Fitting an antibody to a charged face of SUMO

How does an antibody grip a surface where acidic side chains sit among arginines, aromatic rings and a few greasy patches? Burying a polar group costs it its water, so the binder has to offer a well-placed partner in return. That is the problem posed by this site on the small ubiquitin-related modifier (SUMO) of the Closterium peracerosum-strigosum-littorale complex.

Target sequence: MAEGKQAKVEAITLKVVAQDGTEVSFKVKPKTKFSKLFQAYSDRKGFKLDTMRFLYHGDRVLGDNTPAELGIEDNDHIEVMVEQLGGGRHSQQQYLVR

Starting antibody Fv: VH: EVQLVESGGGVVQPGGSLRLSCVASGFTDSRNPMNWVRQAPGKGLEWVAFVNRKGNVKYYAESVRGRFTISRDDSKNTVFLQMDSLRPEDTAIYYCAKRDYQKRRGQIELEGDHWGQGTLVTVSS VL: QSALTQPASVSGSPGQSITISCTGTSSDKYSIEYVSWYRQHPGEAPKAIIFDNSRRASGISNRFSGSKFGNTASLTISGLQAEDEADYYCAAYAAKRKLLFGGGTKVTVL

The predicted pose of the binder on its target:
Amino acid sequence: MAEGKQAKVEAITLKVVAQDGTEVSFKVKPKTKFSKLFQAYSDRKGFKLDTMRFLYHGDRVLGDNTPAELGIEDNDHIEVMVEQLGGGRHSQQQYLVR
Amino acid sequence: EVQLVESGGGVVQPGGSLRLSCVASGFTDSRNPMNWVRQAPGKGLEWVAFVNRKGNVKYYAESVRGRFTISRDDSKNTVFLQMDSLRPEDTAIYYCAKRDYQKRRGQIELEGDHWGQGTLVTVSS
Amino acid sequence: QSALTQPASVSGSPGQSITISCTGTSSDKYSIEYVSWYRQHPGEAPKAIIFDNSRRASGISNRFSGSKFGNTASLTISGLQAEDEADYYCAAYAAKRKLLFGGGTKVTVL
């Protein structure tokens, strides 16, 4: 949440939503590269970056993108898809890929 | 079944204008991002323009910047390409294309990549 | 220089495997991420065969496989068949979300 700062660098909240509906919220500046968010999400969930795909309402989100470039606003959702075909090492967590 | 249908192509003189339409049908969520891609006769594919889901982010190839405008009207499931100041090198088949991510049972699944069959634009005297 | 580089043509006999490369031509500006591959038969619209470097599109034979190492992506067609004769294009996002296509590769089945 912005802390009274009204400049162009105020932080926004992005909600990363997994296929099972779980949410993780992050505060990021509009010009921060998404690679930082992807790494933080990877660290928190234990998934390898190359097994995850991030989308913003059907837009592919790349590591070199920023929220500002994609027109992302405060409290927007980022969808993440995690590859789980074949029951990998995360056997206690089920994601459907159809 | 999902379909993308382009229309609005034709023959126009240099300096003229055309408006292309891409109508989507059969999609569960019609607000996916859209691209226009063109192919000159006997040549390869060239990306032309992109519009995001909300319509507030647009990108253009340098060859068309300032002359072409992409827009969308989600109430009609339609994306447009307004082409002004047309040049002979704009002669091509114009395709609309989208990657179809669908939300099913609370899941986001890739359903495919969809292209229309294209509409021909010819810019000549 | 600002495009993705593909060989102009590749040929093979039925049953053989062939590989088509796709390389970014400027390391900093055109580092490739999430490469897709498209097949285009004469007179038809392009059809996606590979997404996200290595994911096969729905309905595409497992004879098609994709991979990426560094700034080079590869499409491999094993068990080459007559219907594989077509033009093949790679596509990738360049920096700043611009979508680039390679110049295309004509595959000929001998």

Every structure and binding effect here is calculated, and none is measured. Binder residues are marked HC (heavy chain) or LC (light chain), unmarked residues are the target's, and numbering runs sequentially along each chain. Each trial is compared with the baseline, the best design so far. The first baseline is the starting Fv, which has no reliably predicted position on the target.

Q: What do HC I108L in CDR-H3 and LC Y93K in CDR-L3 do?

A: They give a poorer predicted binder. One swap reshapes a hydrophobic side chain and the other trades a ring for a positive charge. Neither design docks reliably, so contacts cannot explain the drop.

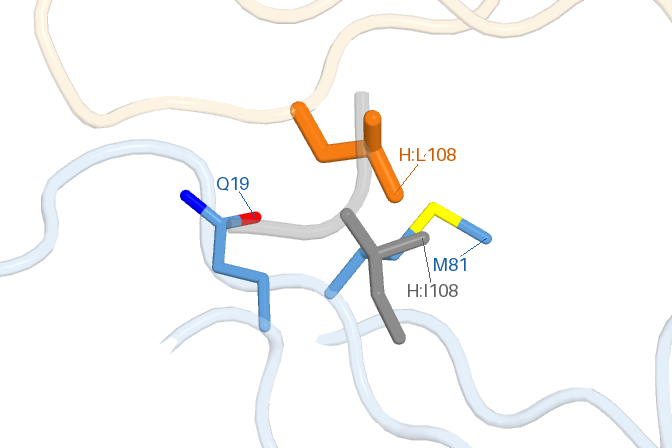
HC I108L near Q19 and M81, with the old binder laid onto the new pose; in close-ups the old side chain is gray, the new one orange and the target blue. Here and below, any dashes link polar atoms that lie close in one sampled model; the description keeps to bonds found in a majority of the models.

Q: How about LC Y34E in CDR-L1 with LC R97Y in CDR-L3?

A: The pair scores below the baseline. Both swaps make the light chain more negative, which may not suit an acidic site, but there is no dependable pose to check that against.

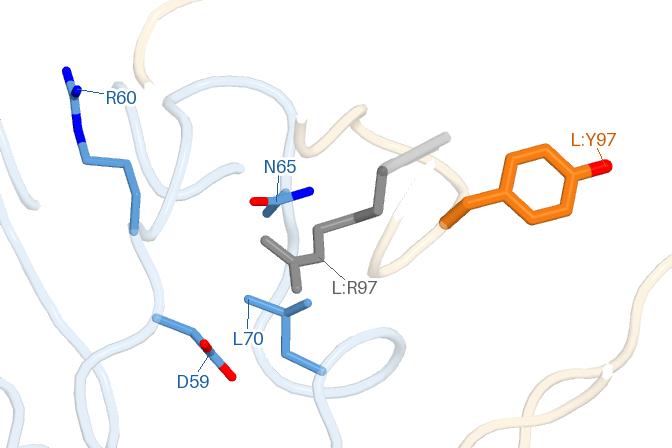
LC R97Y with the target's D59, R60, N65 and L70.

Q: What if HC Y101I in CDR-H3 joins LC Y34F?

A: This is a poorer predicted binder. Both positions lose a hydroxyl and become more hydrophobic, and the antibody's placement stays uncertain.

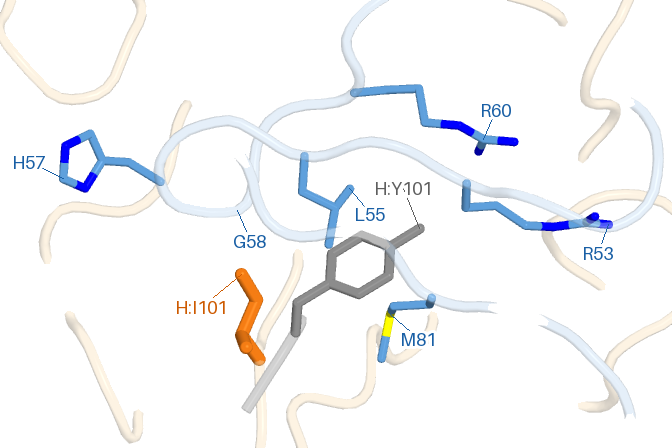
HC Y101I with the target's R53, L55, H57, G58, R60 and M81.

Q: And HC R105L in CDR-H3 with LC D52A in CDR-L2?

A: The design scores below the baseline. Two opposite charges give way to nonpolar side chains, and no clear interface forms.

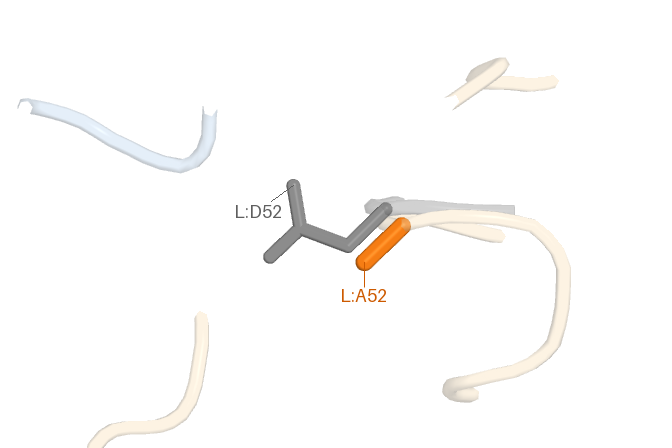
LC D52A, with the old binder laid onto the new pose and no target residue close enough to draw.

Q: How do HC Y101F and LC D52E fare?

A: Together they make a poorer predicted binder. These are mild swaps, keeping the ring and the acid respectively, and the docking is too uncertain to show what they cost.

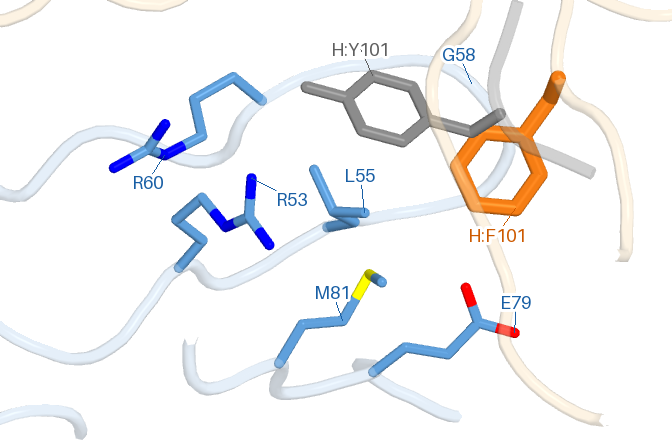
HC Y101F with the target's R53, L55, G58, R60, E79 and M81.

Q: What comes of HC P33T in CDR-H1 with LC Y34W?

A: It scores below the baseline. Threonine frees the backbone from proline's ring and adds a hydroxyl, while tryptophan adds bulk, but no trustworthy pose emerges.

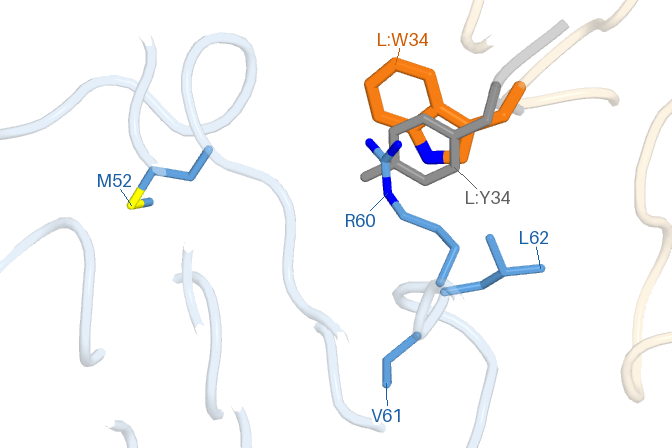
LC Y34W with the target's M52, R60, V61 and L62.

Q: What about HC Y101R with LC D52N?

A: The result is a poorer predicted binder. Adding a base and removing an acid might seem to suit an acidic site, yet extra positive charge at these positions does not settle the antibody.

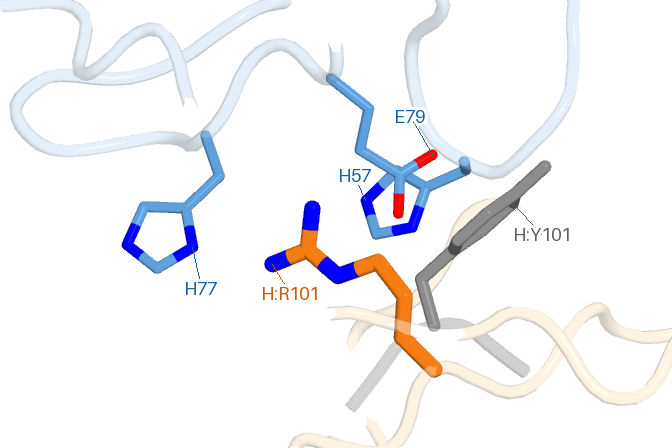
HC Y101R near H57, H77 and E79, with the old binder laid onto the new pose.

Q: Suppose HC E109Q in CDR-H3 is paired with LC Y34F?

A: That scores below the baseline. An acid becomes an amide and a ring loses its hydroxyl, with no reliable contacts to interpret.

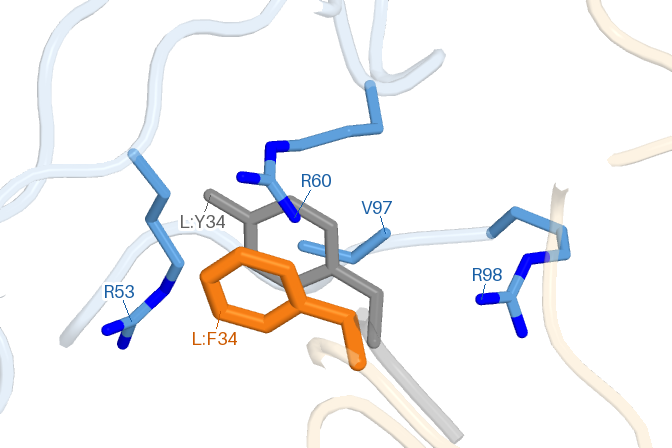
LC Y34F near R53, R60, V97 and R98, with the old binder laid onto the new pose.

Q: How does the Fv take HC N56D in CDR-H2 with HC Y101V?

A: It becomes a poorer predicted binder. It gains a negative charge and trades a ring for a small branched side chain, and its binding mode remains undefined.

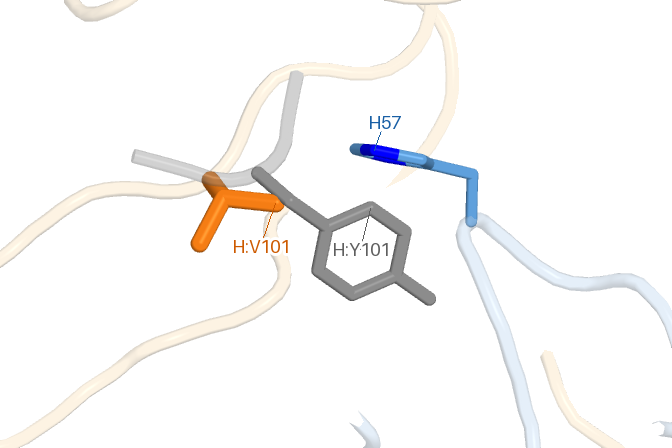
HC Y101V near H57, with the old binder laid onto the new pose.

Q: What happens when HC Y101I meets LC Y93K?

A: The combination scores below the baseline, as each swap does with its earlier partner. Without a credible pose or a single-swap comparison, neither can be blamed. The starting Fv is still the baseline.

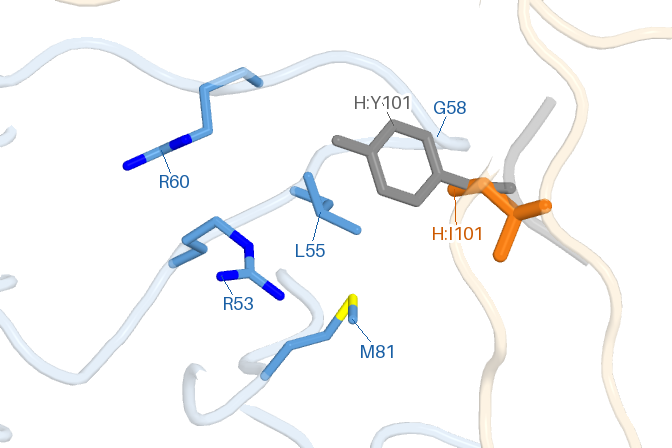
HC Y101I with the target's R53, L55, G58, R60 and M81.

Q: What do HC P33S in CDR-H1 and HC R53H in CDR-H2 do?

A: They make a far better predicted binder, and both are carried forward. Where there was no dependable pose, HC S33 now hydrogen-bonds to D59, while HC H53 rests against Y56 and H57 and hydrogen-bonds to the latter.

Both grip the same target loop. A small hydroxyl suits a carboxylate, and a compact polar ring plausibly fits beside other rings better than a long arginine does. Since the swaps arrive together, the credit cannot be divided.

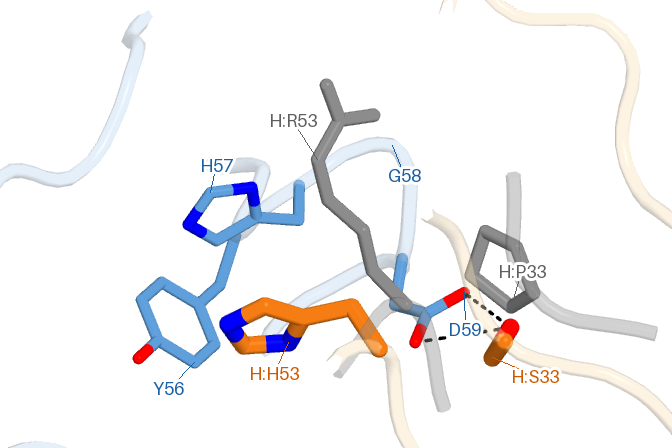
HC R53H and HC P33S with the target's Y56, H57, G58 and D59.

Q: What does HC K54R in CDR-H2 change?

A: It scores about level with the baseline and is not kept. The lysine already hydrogen-bonds to the G71 backbone and forms salt bridges with E73 and D76. Arginine keeps these, lies against E73 and adds a hydrogen bond to Y56. Either base seems to satisfy this acidic patch, so more contacts need not mean tighter predicted binding.

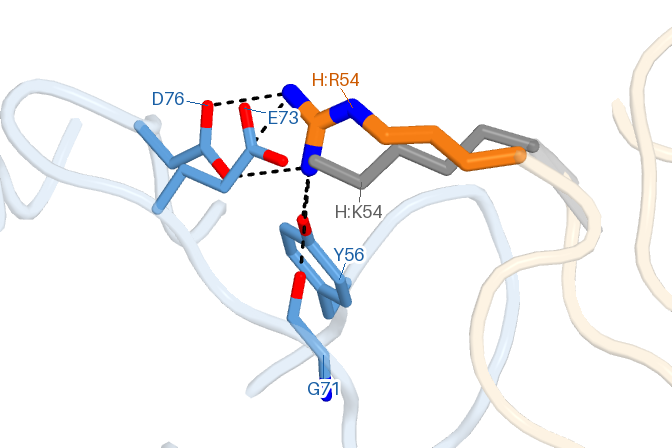
HC K54R with the target's Y56, G71, E73 and D76.

Q: How about HC F50N in CDR-H2 with LC Y34H?

A: This is a far poorer predicted binder. HC F50 only grazes D59, and asparagine makes no lasting contact. LC H34, like the tyrosine, hydrogen-bonds to R60 and lies against R60 and L62, but LC R97 loses its hydrogen bond to the R60 backbone. These changes seem small for such a fall; perhaps the larger rings also support the surrounding loops.

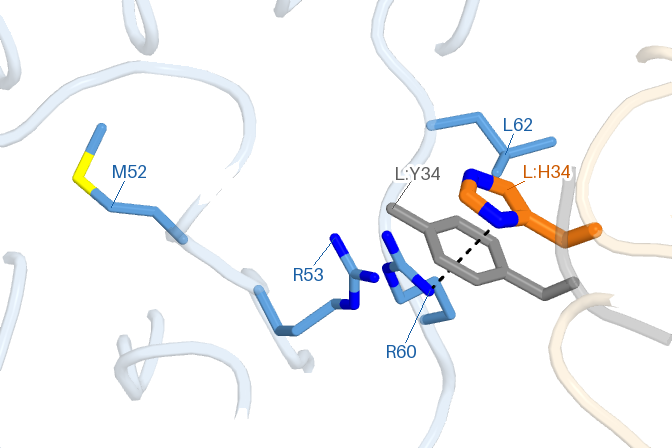
LC Y34H with the target's M52, R53, R60 and L62.

Q: What follows from HC S33G with HC I108T?

A: The design scores below the baseline. Glycine has no hydroxyl, so the hydrogen bond to D59 dwindles to a faint touch. HC T108 hydrogen-bonds to E79 where isoleucine leaned on it, and HC Q107 comes to rest on Q19. The lost bond to D59 is a plausible cause, though the trial does not isolate it.

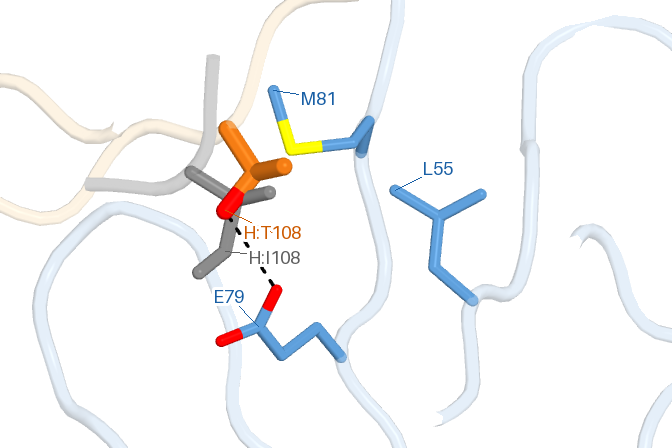
HC I108T with the target's L55, E79 and M81.

Q: And HC S33N with HC N52Y in CDR-H2?

A: It scores far below the baseline, and the pose is no longer reliable. Before, HC S33 bonds to D59 and HC N52 just brushes L70 and G71. Both replacements are larger, so crowding against these target loops is a reasonable guess, and either swap could be responsible.

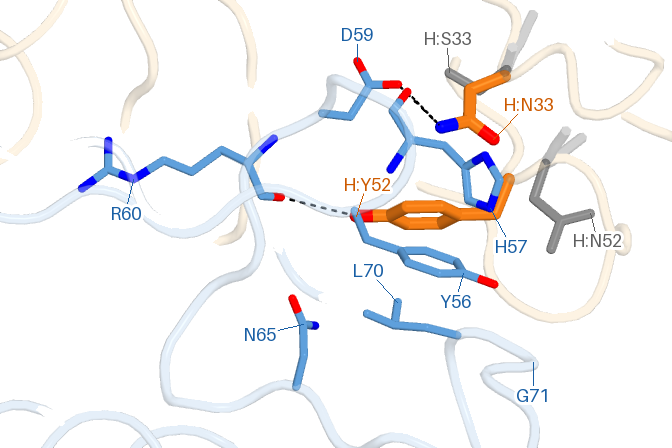
HC N52Y and HC S33N with the target's Y56, H57, D59, R60, N65, L70 and G71.

Q: What is the effect of HC K103R in CDR-H3?

A: Predicted binding is essentially unchanged, so the baseline stands. Lysine hardly reaches E79, whereas arginine forms a salt bridge with it. Meanwhile HC K54 loses its bridge to D76, and the gain and loss may cancel.

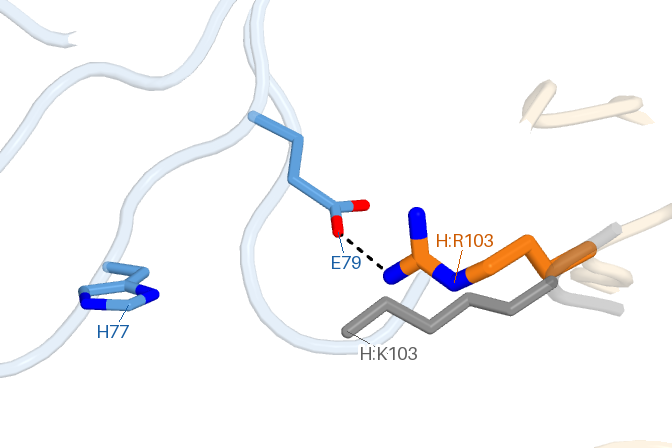
HC K103R with the target's H77 and E79.

Q: What about HC R99L in CDR-H3?

A: It is a better predicted binder and becomes the baseline. The arginine only skims G58 and the leucine has no persistent target contact, but the pose shifts. HC K98 gains a salt bridge with D59, HC D100 presses against that same acid despite their like charges, and HC Y101 leaves G58.

The benefit appears indirect: replacing a charge that has no target partner may let the loop settle differently.

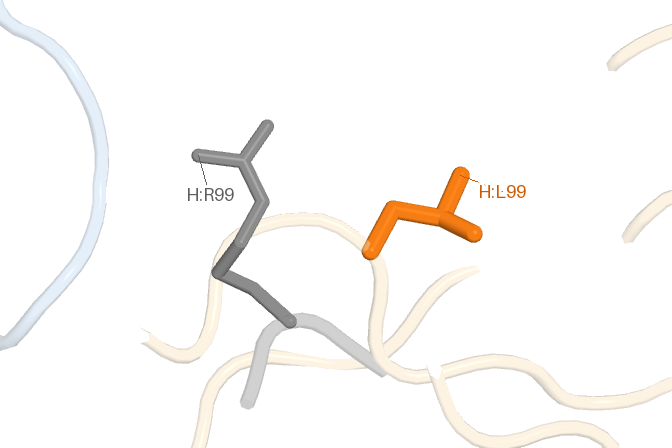
HC R99L, with the old binder laid onto the new pose and no target residue close enough to draw.

Q: What do HC K54R and HC I108T do together on this baseline?

A: They score above it, and both are kept. HC K54 holds the G71 backbone and E73; arginine retains both, lies along E73, and adds a salt bridge to D76 and a hydrogen bond to Y56. HC I108 rests on L55, E79 and M81, contacts that threonine gives up.

The pose shifts again. HC N52 hydrogen-bonds to the L70 backbone, HC Q102 hydrogen-bonds to R53, and HC R104 settles on H57. HC D100 withdraws from D59, probably easing repulsion, while HC K103 loses a salt bridge with E79. Earlier, HC K54R is neutral alone and HC I108T belongs to a losing pair, so their value seems to depend on context.

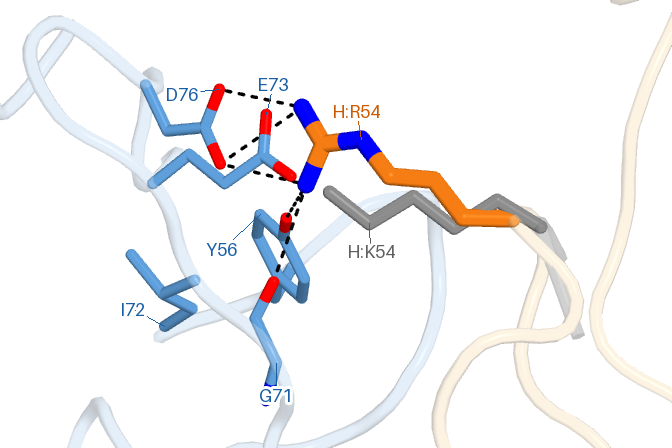
HC K54R with the target's Y56, G71, I72, E73 and D76.

This last design is the best overall, a far better predicted binder than the start, with a confidently modelled interface. It carries HC P33S, R53H, K54R, R99L and I108T, and an unchanged light chain.

Final Fv: VH: EVQLVESGGGVVQPGGSLRLSCVASGFTDSRNSMNWVRQAPGKGLEWVAFVNHRGNVKYYAESVRGRFTISRDDSKNTVFLQMDSLRPEDTAIYYCAKLDYQKRRGQTELEGDHWGQGTLVTVSS VL: QSALTQPASVSGSPGQSITISCTGTSSDKYSIEYVSWYRQHPGEAPKAIIFDNSRRASGISNRFSGSKFGNTASLTISGLQAEDEADYYCAAYAAKRKLLFGGGTKVTVL

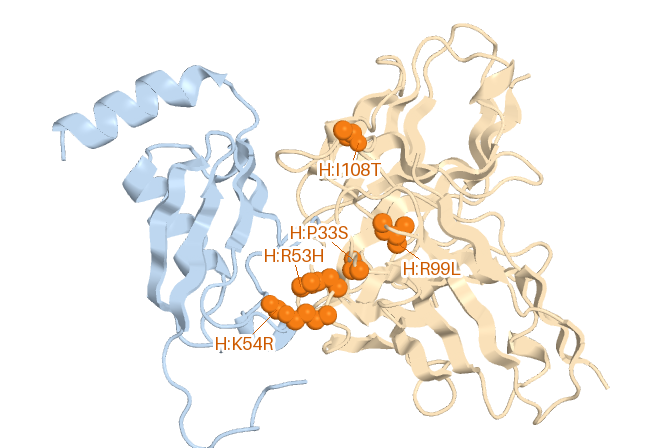
The final complex, with the target pale blue, the binder pale orange and the side chains that differ from the start as orange spheres.

What does this target want? The predictions favor a polar grip on its Y56 to R60 loop: a small hydroxyl at HC 33 and a lysine at HC 98 for D59, and a histidine at HC 53 against Y56 and H57. They favor bases facing its other acids, with HC R54 at E73 and D76 and HC R104 at E79. Compact amides at HC 52 and HC 102 supply hydrogen bonds, while HC V57 and HC Y59 meet E69 and its surroundings. On the light chain, LC Y34, LC D52 and LC R97 engage R60, and the rings of LC Y34 and LC Y93 cover L62.

The predictions also favor leucine over arginine at HC 99. They argue against enlarging HC 33 and HC 52 together, or shrinking HC F50 and LC Y34 together, and suggest keeping the hydroxyl at HC 33 and holding acids away from D59. Like charges still meet where LC E33 nears D64 and LC R55 nears R53, and whether removing them would help is untested.